Tuning a minibinder against a DUF7832 protein

The target was a DUF7832 domain-containing protein from the bacterium Rhodopirellula islandica. Its binding site spanned helices, loops and a little strand, mixing many acidic side chains with some hydrophobic and basic ones.

Target sequence: MKYFDVSWCESEDEMDEQARLFGTILAWAANNQHLSADCVEDNPDVLERVRSRSMDSGMFFADIAYALCDGKICDHDFTDAAQEFMSHYIDKNLKQFADDFYGVRGQELPADDSWDAYDRLAAVFDQRFSDWQAHS

Starting minibinder, 87 residues long: SKKKTLFLNMLRGARRILENAETDGDWKIKNAKKITLSAVEEYQDGGNEEIKEIVEEYLEILDSDLSPEEKAEELLELMEEFEEIIN

Predicted starting complex, target first:
């Protein structure tokens, strides 16, 4: 199952915006050991940069999404346990995920990504995951 | 066609990862190549010579000794030529 694919987008601006959105949950998954063993093994360089916060681009959430997932995000990019949460949050409840993202970032996205924005989003994702674990 | 547009968007993603690459761009180049090869697999219109030619040139630019920023510029020019062909 695919959660996102750059081939679904109709413009370069839409592609970049979607990559900046999904790059946040991917960075969170990396920092919380939710990425599959194969994804981790295949992506040592970008994952070290996420861990050390040494990303050097103003659109680094998009860089994360493009680098981790070959332009697509699939269920096999996550651990078996995390796949159920991702199916719940970024597929079946995509509107809630999008509302959370834009609630933190604003409806007009800032020109640059930031690790402060990541920390605020990660707190929201932590709460969503905790709530999901309590009710599953 | 819709398939050619989808393929072009995957190549745009491969180029975009290089756009703001600085001195340590090797990982971005490796991932751009990975995305390019994935685009070929996803685009199942086999035997299309135009697709083969653009992929070969794309990989040749990625394999060159240009800087990541120079690679992104060359790939952008290549993609503009491809867009003219498919439109």
């Amino acid at each position: 199952m695919k959660y996102f694919d750059v081939s679904w987008c109709e413009s370069e601006d839409e592609m970049d915006e979607q990559a900046r959105l999904f790059g946040t949950i991917l960075a969170w998954a990396a920092n919380n050991q939710h990425l599959s063993a194969d994804c981790v093994e295949d992506n040592p360089d970008v994952l070290e940069r996420v861990r050390s916060r040494s990303m050097d681009s103003g659109m680094f959430f998009a860089d994360i999404a493009y680098a981790l997932c070959d332009g697509k995000i699939c269920d096999h990019d996550f651990t078996d346990a995390a796949q159920e949460f991702m199916s719940h949050y970024i597929d079946k409840n995509l509107k809630q995920f999008a509302d959370d993202f834009y609630g933190v970032r604003g409806q007009e996205l800032p020109a640059d990504d930031s690790w402060d924005a990541y920390d605020r989003l990660a707190a929201v994702f932590d709460q969503r995951f905790s709530d999901w674990q309590a009710h599953s | 066609s819709k398939k050619k547009t989808l393929f072009l968007n995957m190549l745009r993603g491969a180029r975009r990862i290089l756009e703001n690459a600085e001195t340590d761009g090797d990982w971005k180049i490796k991932n751009a190549k990975k995305i390019t090869l994935s685009a070929v697999e996803e685009y199942q219109d086999g035997g299309n010579e135009e697709i083969k030619e653009i992929v070969e040139e794309y990989l040749e630019i990625l394999d060159s000794d240009l800087s990541p920023e120079e690679k992104a510029e060359e790939l952008l020019e290549l993609m503009e030529e491809f867009e003219e062909i498919i439109n």

The binder met this site with its first two helices and the loop between them. A script chose the swaps, and each variant was built on and compared with the best design so far, the current lead. Every structure and every verdict on binding here came from prediction, not measurement.

1. Swapping leucine 11 to arginine and isoleucine 35 to threonine made the design more likely to bind, by the model. On the binder's first helix, Leu11 had made no lasting contact, whereas Arg11 formed a salt bridge with target Glu12. On the second, Ile35 had rested against target Tyr66, while the smaller Thr35 only grazed it and Asp70. The pose also shifted, bringing binder Leu8 onto target Met15 and binder Arg12 onto target Tyr66. Neither swap could be credited alone, and both were carried forward.

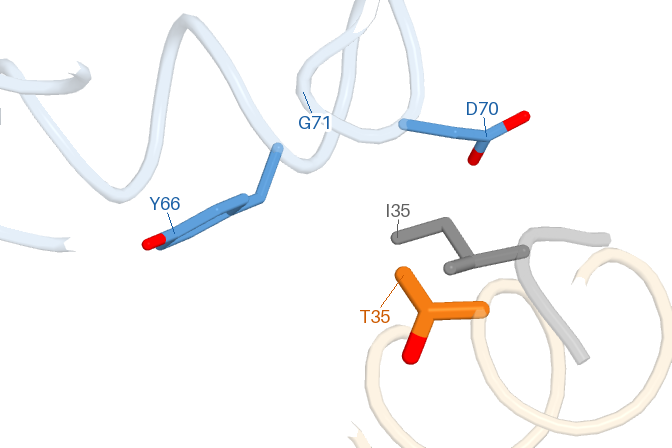
Isoleucine 35 to threonine, with the old side chain gray, the new one orange, and target Tyr66, Asp70 and Gly71 blue. Each close-up shows one of several predicted models, with close polar atoms joined by dashes; the discussion ignores those that don't recur across predictions.

2. With asparagine 31 to methionine and lysine 34 to tyrosine, both on the second helix, predicted binding became far less likely. Binder Asn31 had sat against target Ala67, while binder Lys34 hydrogen-bonded to that residue's backbone and to target Asn43. The variant had no reliable pose, perhaps because the greasier replacements suited these polar partners poorly.

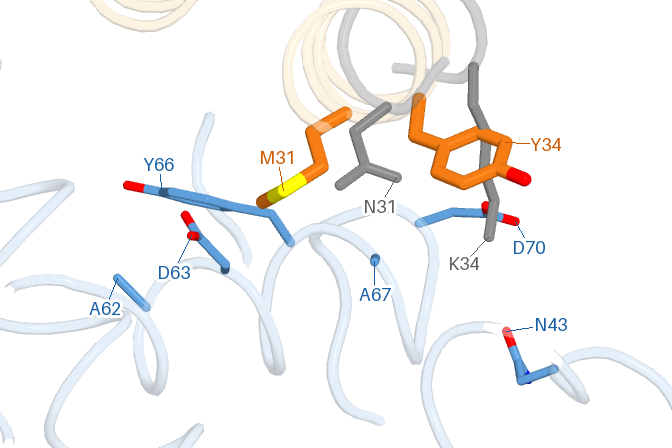
Asparagine 31 to methionine and lysine 34 to tyrosine, near target Asn43, Ala67 and Asp70.

3. The model judged arginine 12 to lysine plus lysine 34 to isoleucine far less likely to bind. Binder Arg12 had lain against target Glu12 and Tyr66. Lysine kept the charge but lacked arginine's broad, flat tip, and isoleucine could not supply the side-chain hydrogen bonds of binder Lys34. Either loss might explain why no convincing pose emerged.

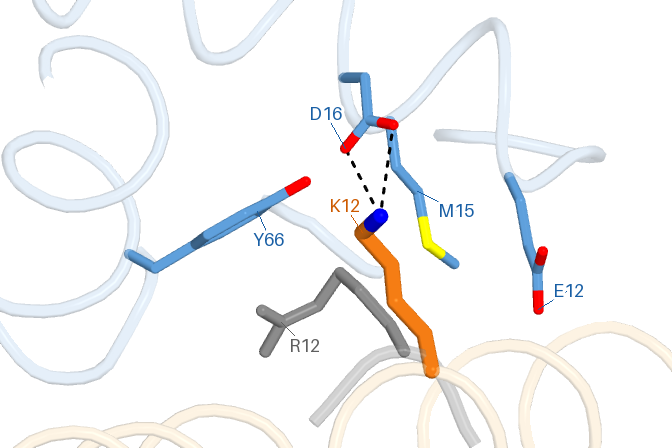
Arginine 12 to lysine, among target Glu12, Met15, Asp16 and Tyr66.

4. Tryptophan 27 to glutamine left the design far less likely to bind in the prediction. From the binder's second helix, Trp27 had nestled among target Val46, Arg49, Met55, Asp63 and Ala67 while hydrogen-bonding to Asp45. Glutamine could also donate a hydrogen bond, yet the model could not place this variant with confidence, suggesting that the large ring's packing mattered.

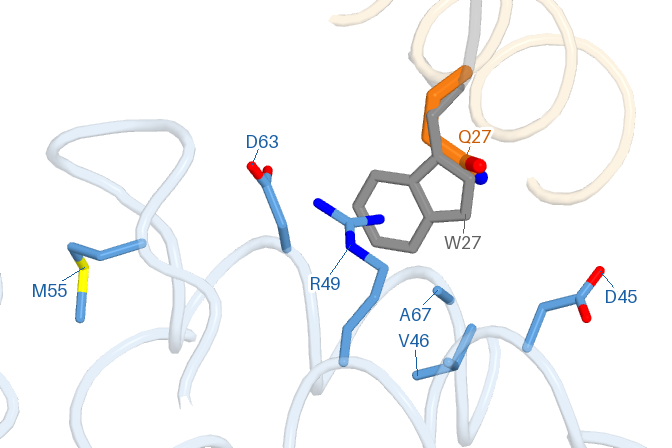
Tryptophan 27 to glutamine, with target Asp45, Val46, Arg49 and Met55.

5. Changing lysine 34 to glutamine made binding less likely, by the model. Binder Gln34 kept the hydrogen bond to the backbone of target Ala67 but traded target Asn43 for Asp70 as a partner. The lost bond, or the lost positive charge beside an acidic residue, probably outweighed the gain.

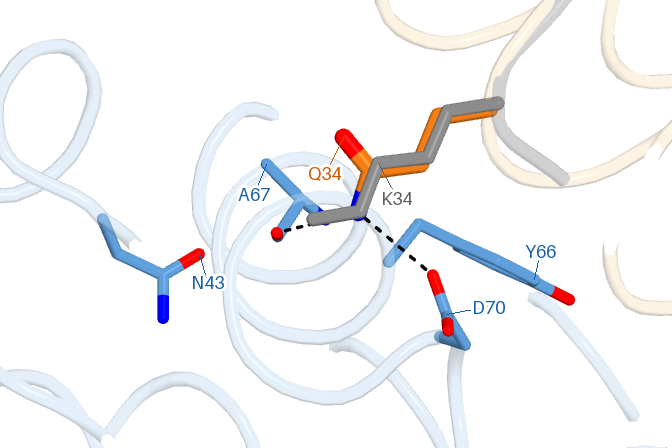
Lysine 34 to glutamine, beside target Asn43, Ala67 and Asp70.

6. Glutamate 19 to tyrosine with lysine 34 to tyrosine was computed to be far less likely to bind, and gave no dependable pose. Binder Glu19, on the first helix, had no regular partner to lose. Suspicion therefore fell on removing binder Lys34 and its hydrogen bonds, though a new ring at position 19 could also have interfered.

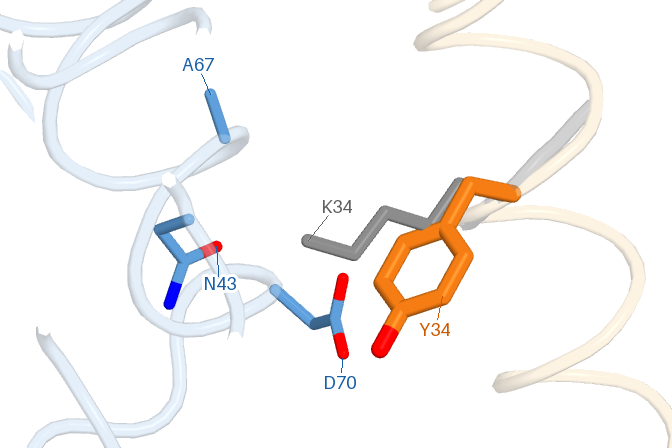
Lysine 34 to tyrosine, laid onto the earlier pose near target Asn43, Ala67 and Asp70.

7. After asparagine 20 to histidine, the model found the design about as likely to bind as before. On the binder's first helix, Asn20 had only brushed target Ser57, while His20 leaned on target Phe60. Elsewhere, binder Lys34 gained a salt bridge to target Asp70, and binder Trp27 lost its hydrogen bond to target Asp45. Such changes may have cancelled out, and the swap was not kept.

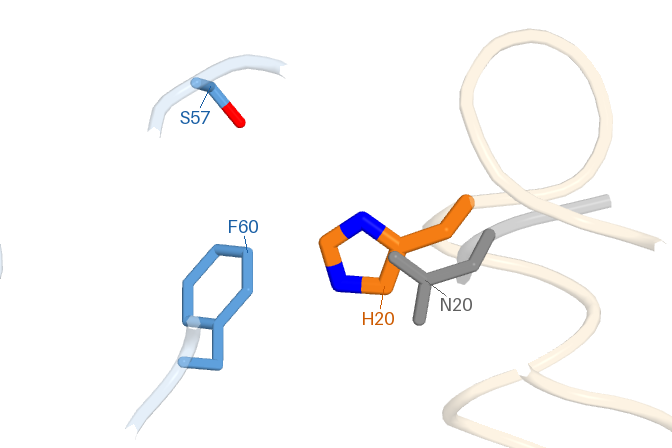
Asparagine 20 to histidine, with target Ser57 and Phe60.

8. Pairing arginine 12 to isoleucine with aspartate 24 to asparagine made modelled binding far less likely. Asp24, in the binder's loop, had formed a salt bridge with target Arg49, which neutral asparagine could not reproduce. Isoleucine lacked the reach and charge of binder Arg12. No firm pose resulted, and the two effects could not be separated.

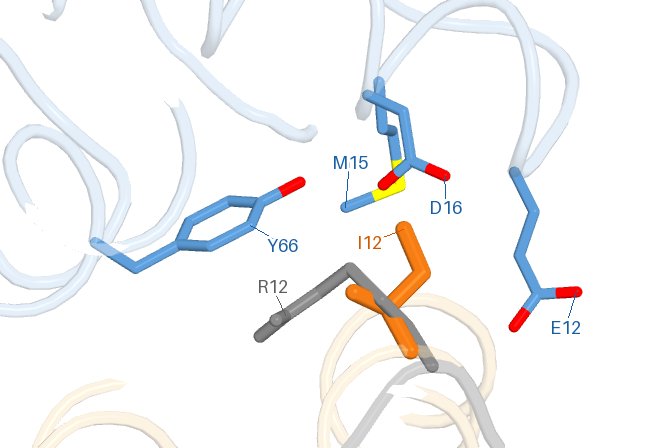
Arginine 12 to isoleucine, near target Glu12, Met15, Asp16 and Tyr66.

9. Arginine 11 to tryptophan gave a variant predicted to be less likely to bind. A bulky neutral ring could not maintain the salt bridge from binder Arg11 to target Glu12, and the pose became uncertain. This position appeared to prefer a flexible, positive side chain.

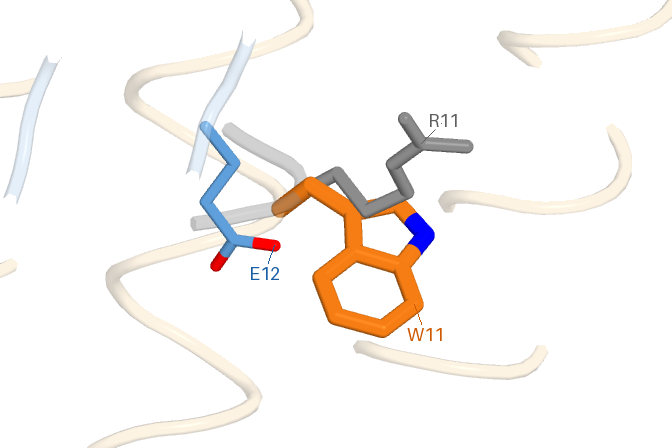
Arginine 11 to tryptophan, beside target Glu12.

10. The model rated arginine 12 to alanine far less likely to bind. Trimming binder Arg12 to a methyl group removed the side chain that had lain along target Glu12 and Tyr66, and left no trustworthy pose. This lone swap suggested that losing the arginine had also hurt the earlier lysine and isoleucine variants.

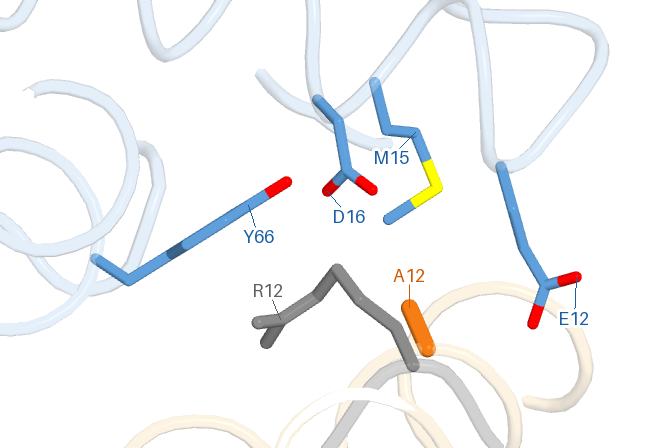
Arginine 12 to alanine, with target Glu12, Met15, Asp16 and Tyr66.

11. Threonine 5 to tyrosine and arginine 11 to tyrosine together made binding far less likely, by the model. Early in the binder's first helix, Thr5 had fitted against target Ser7. A ring may have crowded that spot while the other swap removed the salt bridge to target Glu12, but there was no clear pose to check.

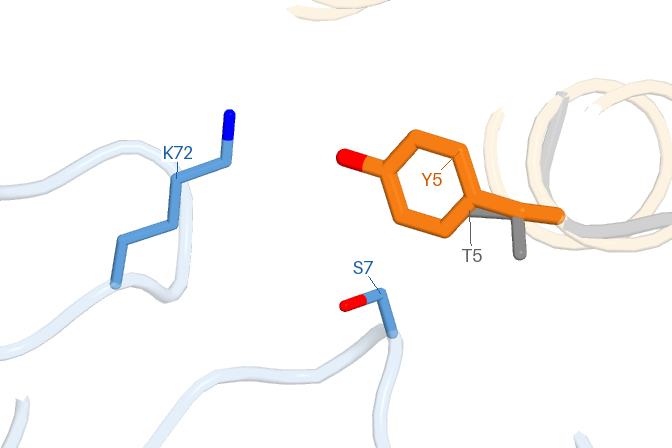
Threonine 5 to tyrosine, laid onto the earlier pose near target Ser7 and Lys72.

12. With arginine 16 to leucine and lysine 28 to leucine, the design was predicted to be far less likely to bind. Both binder residues, one on each interface helix, had formed salt bridges with target Asp63, and Arg16 had also reached target Ser57 and Met59. Leucines offered the aspartate no polar partner, a plausible reason why the pose was unresolved.

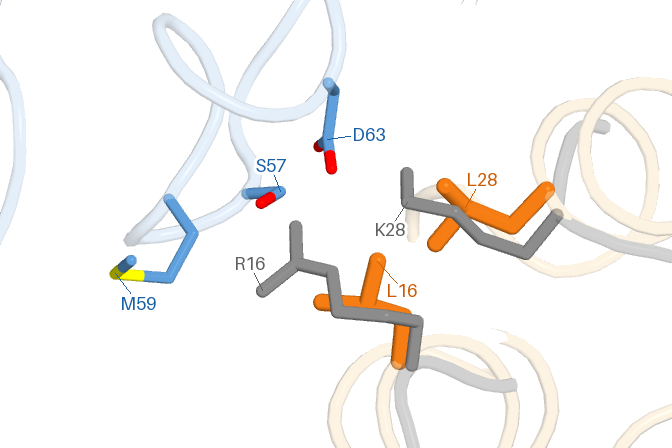
Arginine 16 to leucine and lysine 28 to leucine, with target Ser57, Met59 and Asp63.

13. Lysine 28 to tyrosine made the design far more likely to bind, by the model. Binder Tyr28 gave up the salt bridge to target Asp63 but still lay against it, hydrogen-bonding to both it and target Ser57. A ring tipped with a hydroxyl apparently suited this spot better than a charge. Binder Tyr43 also gained a hydrogen bond to target Asp5. This variant became the current lead.

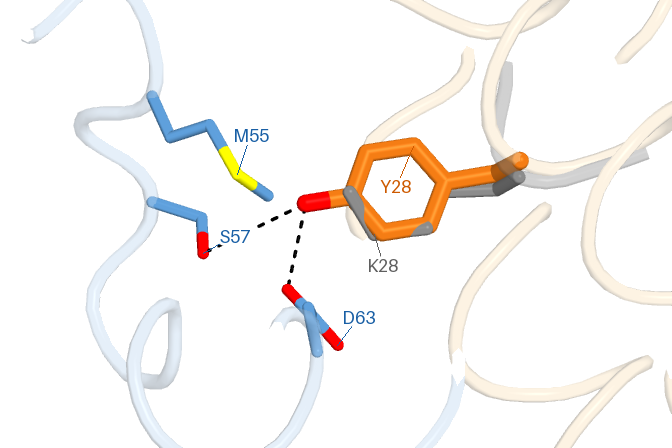
Lysine 28 to tyrosine, beside target Met55, Ser57 and Asp63.

14. Swapping arginine 15 to tyrosine and glutamate 42 to serine made predicted binding far less likely. Binder Arg15 had formed a salt bridge with target Asp16, whereas Tyr15 merely skimmed target Glu12. On the second helix, binder Glu42 had paired with target Lys2 and Lys72, despite the like charge of nearby Asp5; Ser42 managed only a hydrogen bond to Lys72. Lost charge pairing on either helix could have been responsible.

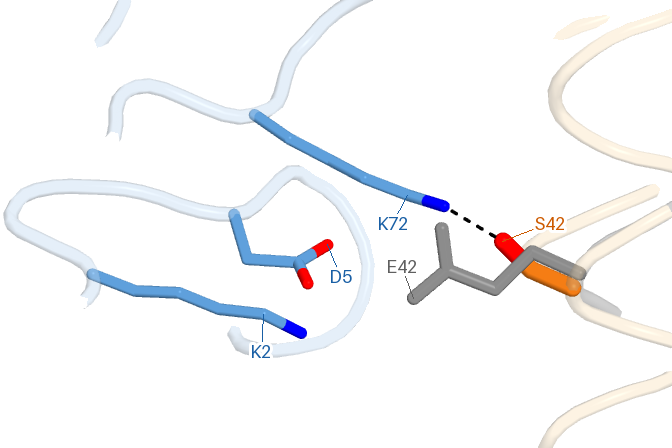
Glutamate 42 to serine, with target Lys2, Asp5 and Lys72.

15. Arginine 16 to tyrosine came out far less likely to bind in the model. Binder Arg16 had hydrogen-bonded to target Ser57, touched Met59 and formed a salt bridge with Asp63. The variant could not be placed reliably, so what the tyrosine did instead was unclear.

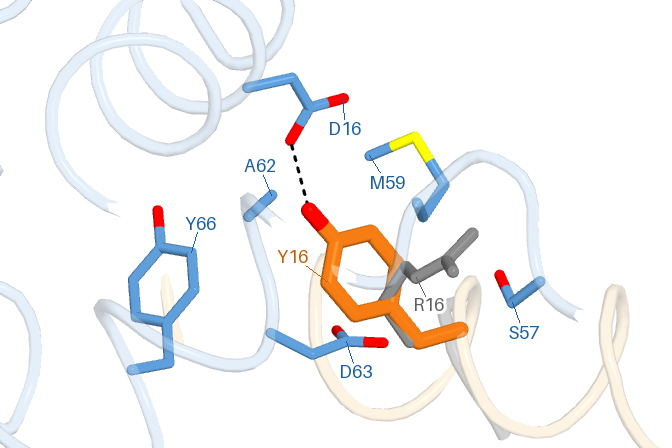
Arginine 16 to tyrosine, among target Asp16, Ser57, Met59, Asp63 and Tyr66.

16. Aspartate 24 to threonine plus lysine 34 to histidine was far less likely to bind, according to the model. Binder Thr24 hardly reached target Arg49, and the loop's salt bridge disappeared. Binder His34 hydrogen-bonded to target Asp70, but lacked the salt bridge lysine made there in the current lead, along with its bonds to target Asn43 and Ala67. Both positions seemed to favor their original charges.

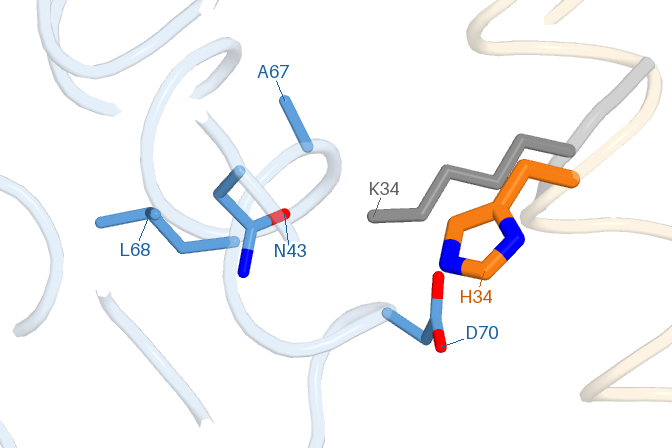
Lysine 34 to histidine, near target Asn43, Ala67 and Asp70.

17. Combining lysine 4 to leucine with tyrosine 28 to valine made computed binding far less likely. Binder Lys4 had hydrogen-bonded to the backbone of target Glu10, and binder Tyr28 to target Ser57 and Asp63. Neither replacement held a steady contact, presumably because both lacked a polar tip and valine was also short.

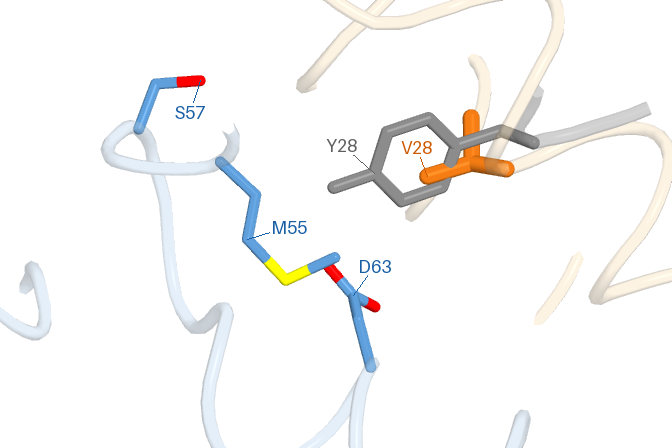
Tyrosine 28 to valine, beside target Met55, Ser57 and Asp63.

18. Arginine 16 to tyrosine with glutamate 73 to lysine was more likely to bind, by the model. Binder Tyr16 left target Ser57 and Asp63, hydrogen-bonding instead to target Asp16 and resting against Met59 and Tyr66. Position 73, on the binder's fourth helix, had no stable target contact before or after. The contacts did not explain why adding Lys73 reversed the outcome of variant 15, though long-range attraction to the acidic target was one possibility. Both swaps entered the current lead.

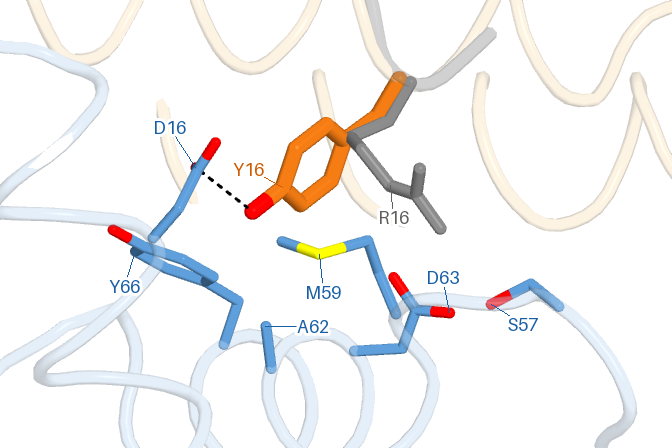
Arginine 16 to tyrosine, with target Asp16, Ser57, Met59, Asp63 and Tyr66.

19. The model found leucine 8 to tyrosine with arginine 15 to tyrosine far less likely to bind, and settled on no credible pose. Binder Leu8 had tucked against target Ser11 and Met15, while binder Arg15 formed salt bridges with target Glu12 and Asp16. Added bulk, lost charge or both may have unseated the first helix.

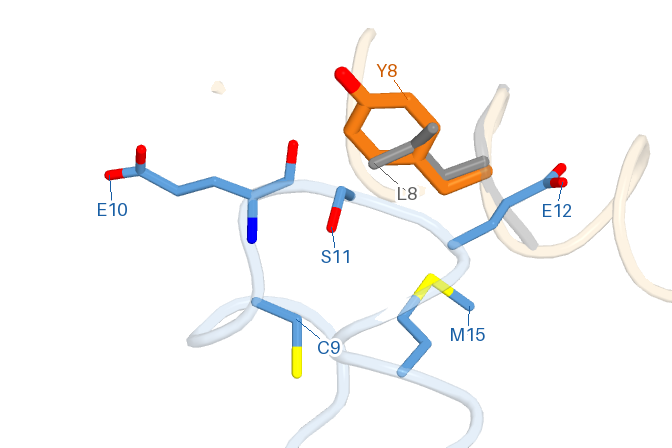
Leucine 8 to tyrosine, laid onto the earlier pose near target Ser11, Glu12 and Met15.

The best design was variant 18, predicted to be far more likely to bind than the start. It carried leucine 11 to arginine, arginine 16 to tyrosine, lysine 28 to tyrosine, isoleucine 35 to threonine and glutamate 73 to lysine.

Final sequence: SKKKTLFLNMRRGARYILENAETDGDWYIKNAKKTTLSAVEEYQDGGNEEIKEIVEEYLEILDSDLSPEEKAKELLELMEEFEEIIN

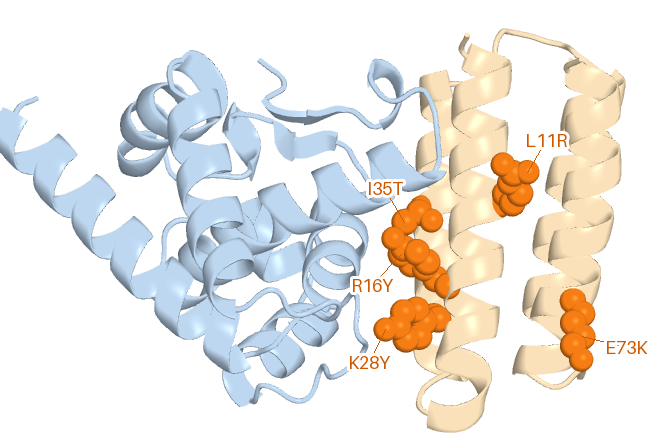
The final complex, target pale blue and binder pale orange, with side chains that differ from the start as orange spheres.

The predictions favored a first helix with arginines at binder positions 11, 12 and 15, facing the acidic patch around target Glu12 and Asp16. On the second helix they favored aromatic side chains able to hydrogen-bond: binder Trp27 among target Asp45, Val46 and Met55, and binder Tyr28 against target Asp63. Lysine fared best at binder position 34, reaching target Asn43, Ala67 and Asp70. Paired swaps gave weaker support for keeping binder Asp24 and Glu42 opposite the target's basic residues, and binder Tyr16 was favored only alongside Lys73.

The swaps to avoid, by the model, were those that shrank binder Arg12 or Trp27, or removed the charge from binder Arg11 or Lys34. Aromatic bulk was no general remedy: the new rings that were kept both packed against the target and found a hydrogen-bond partner.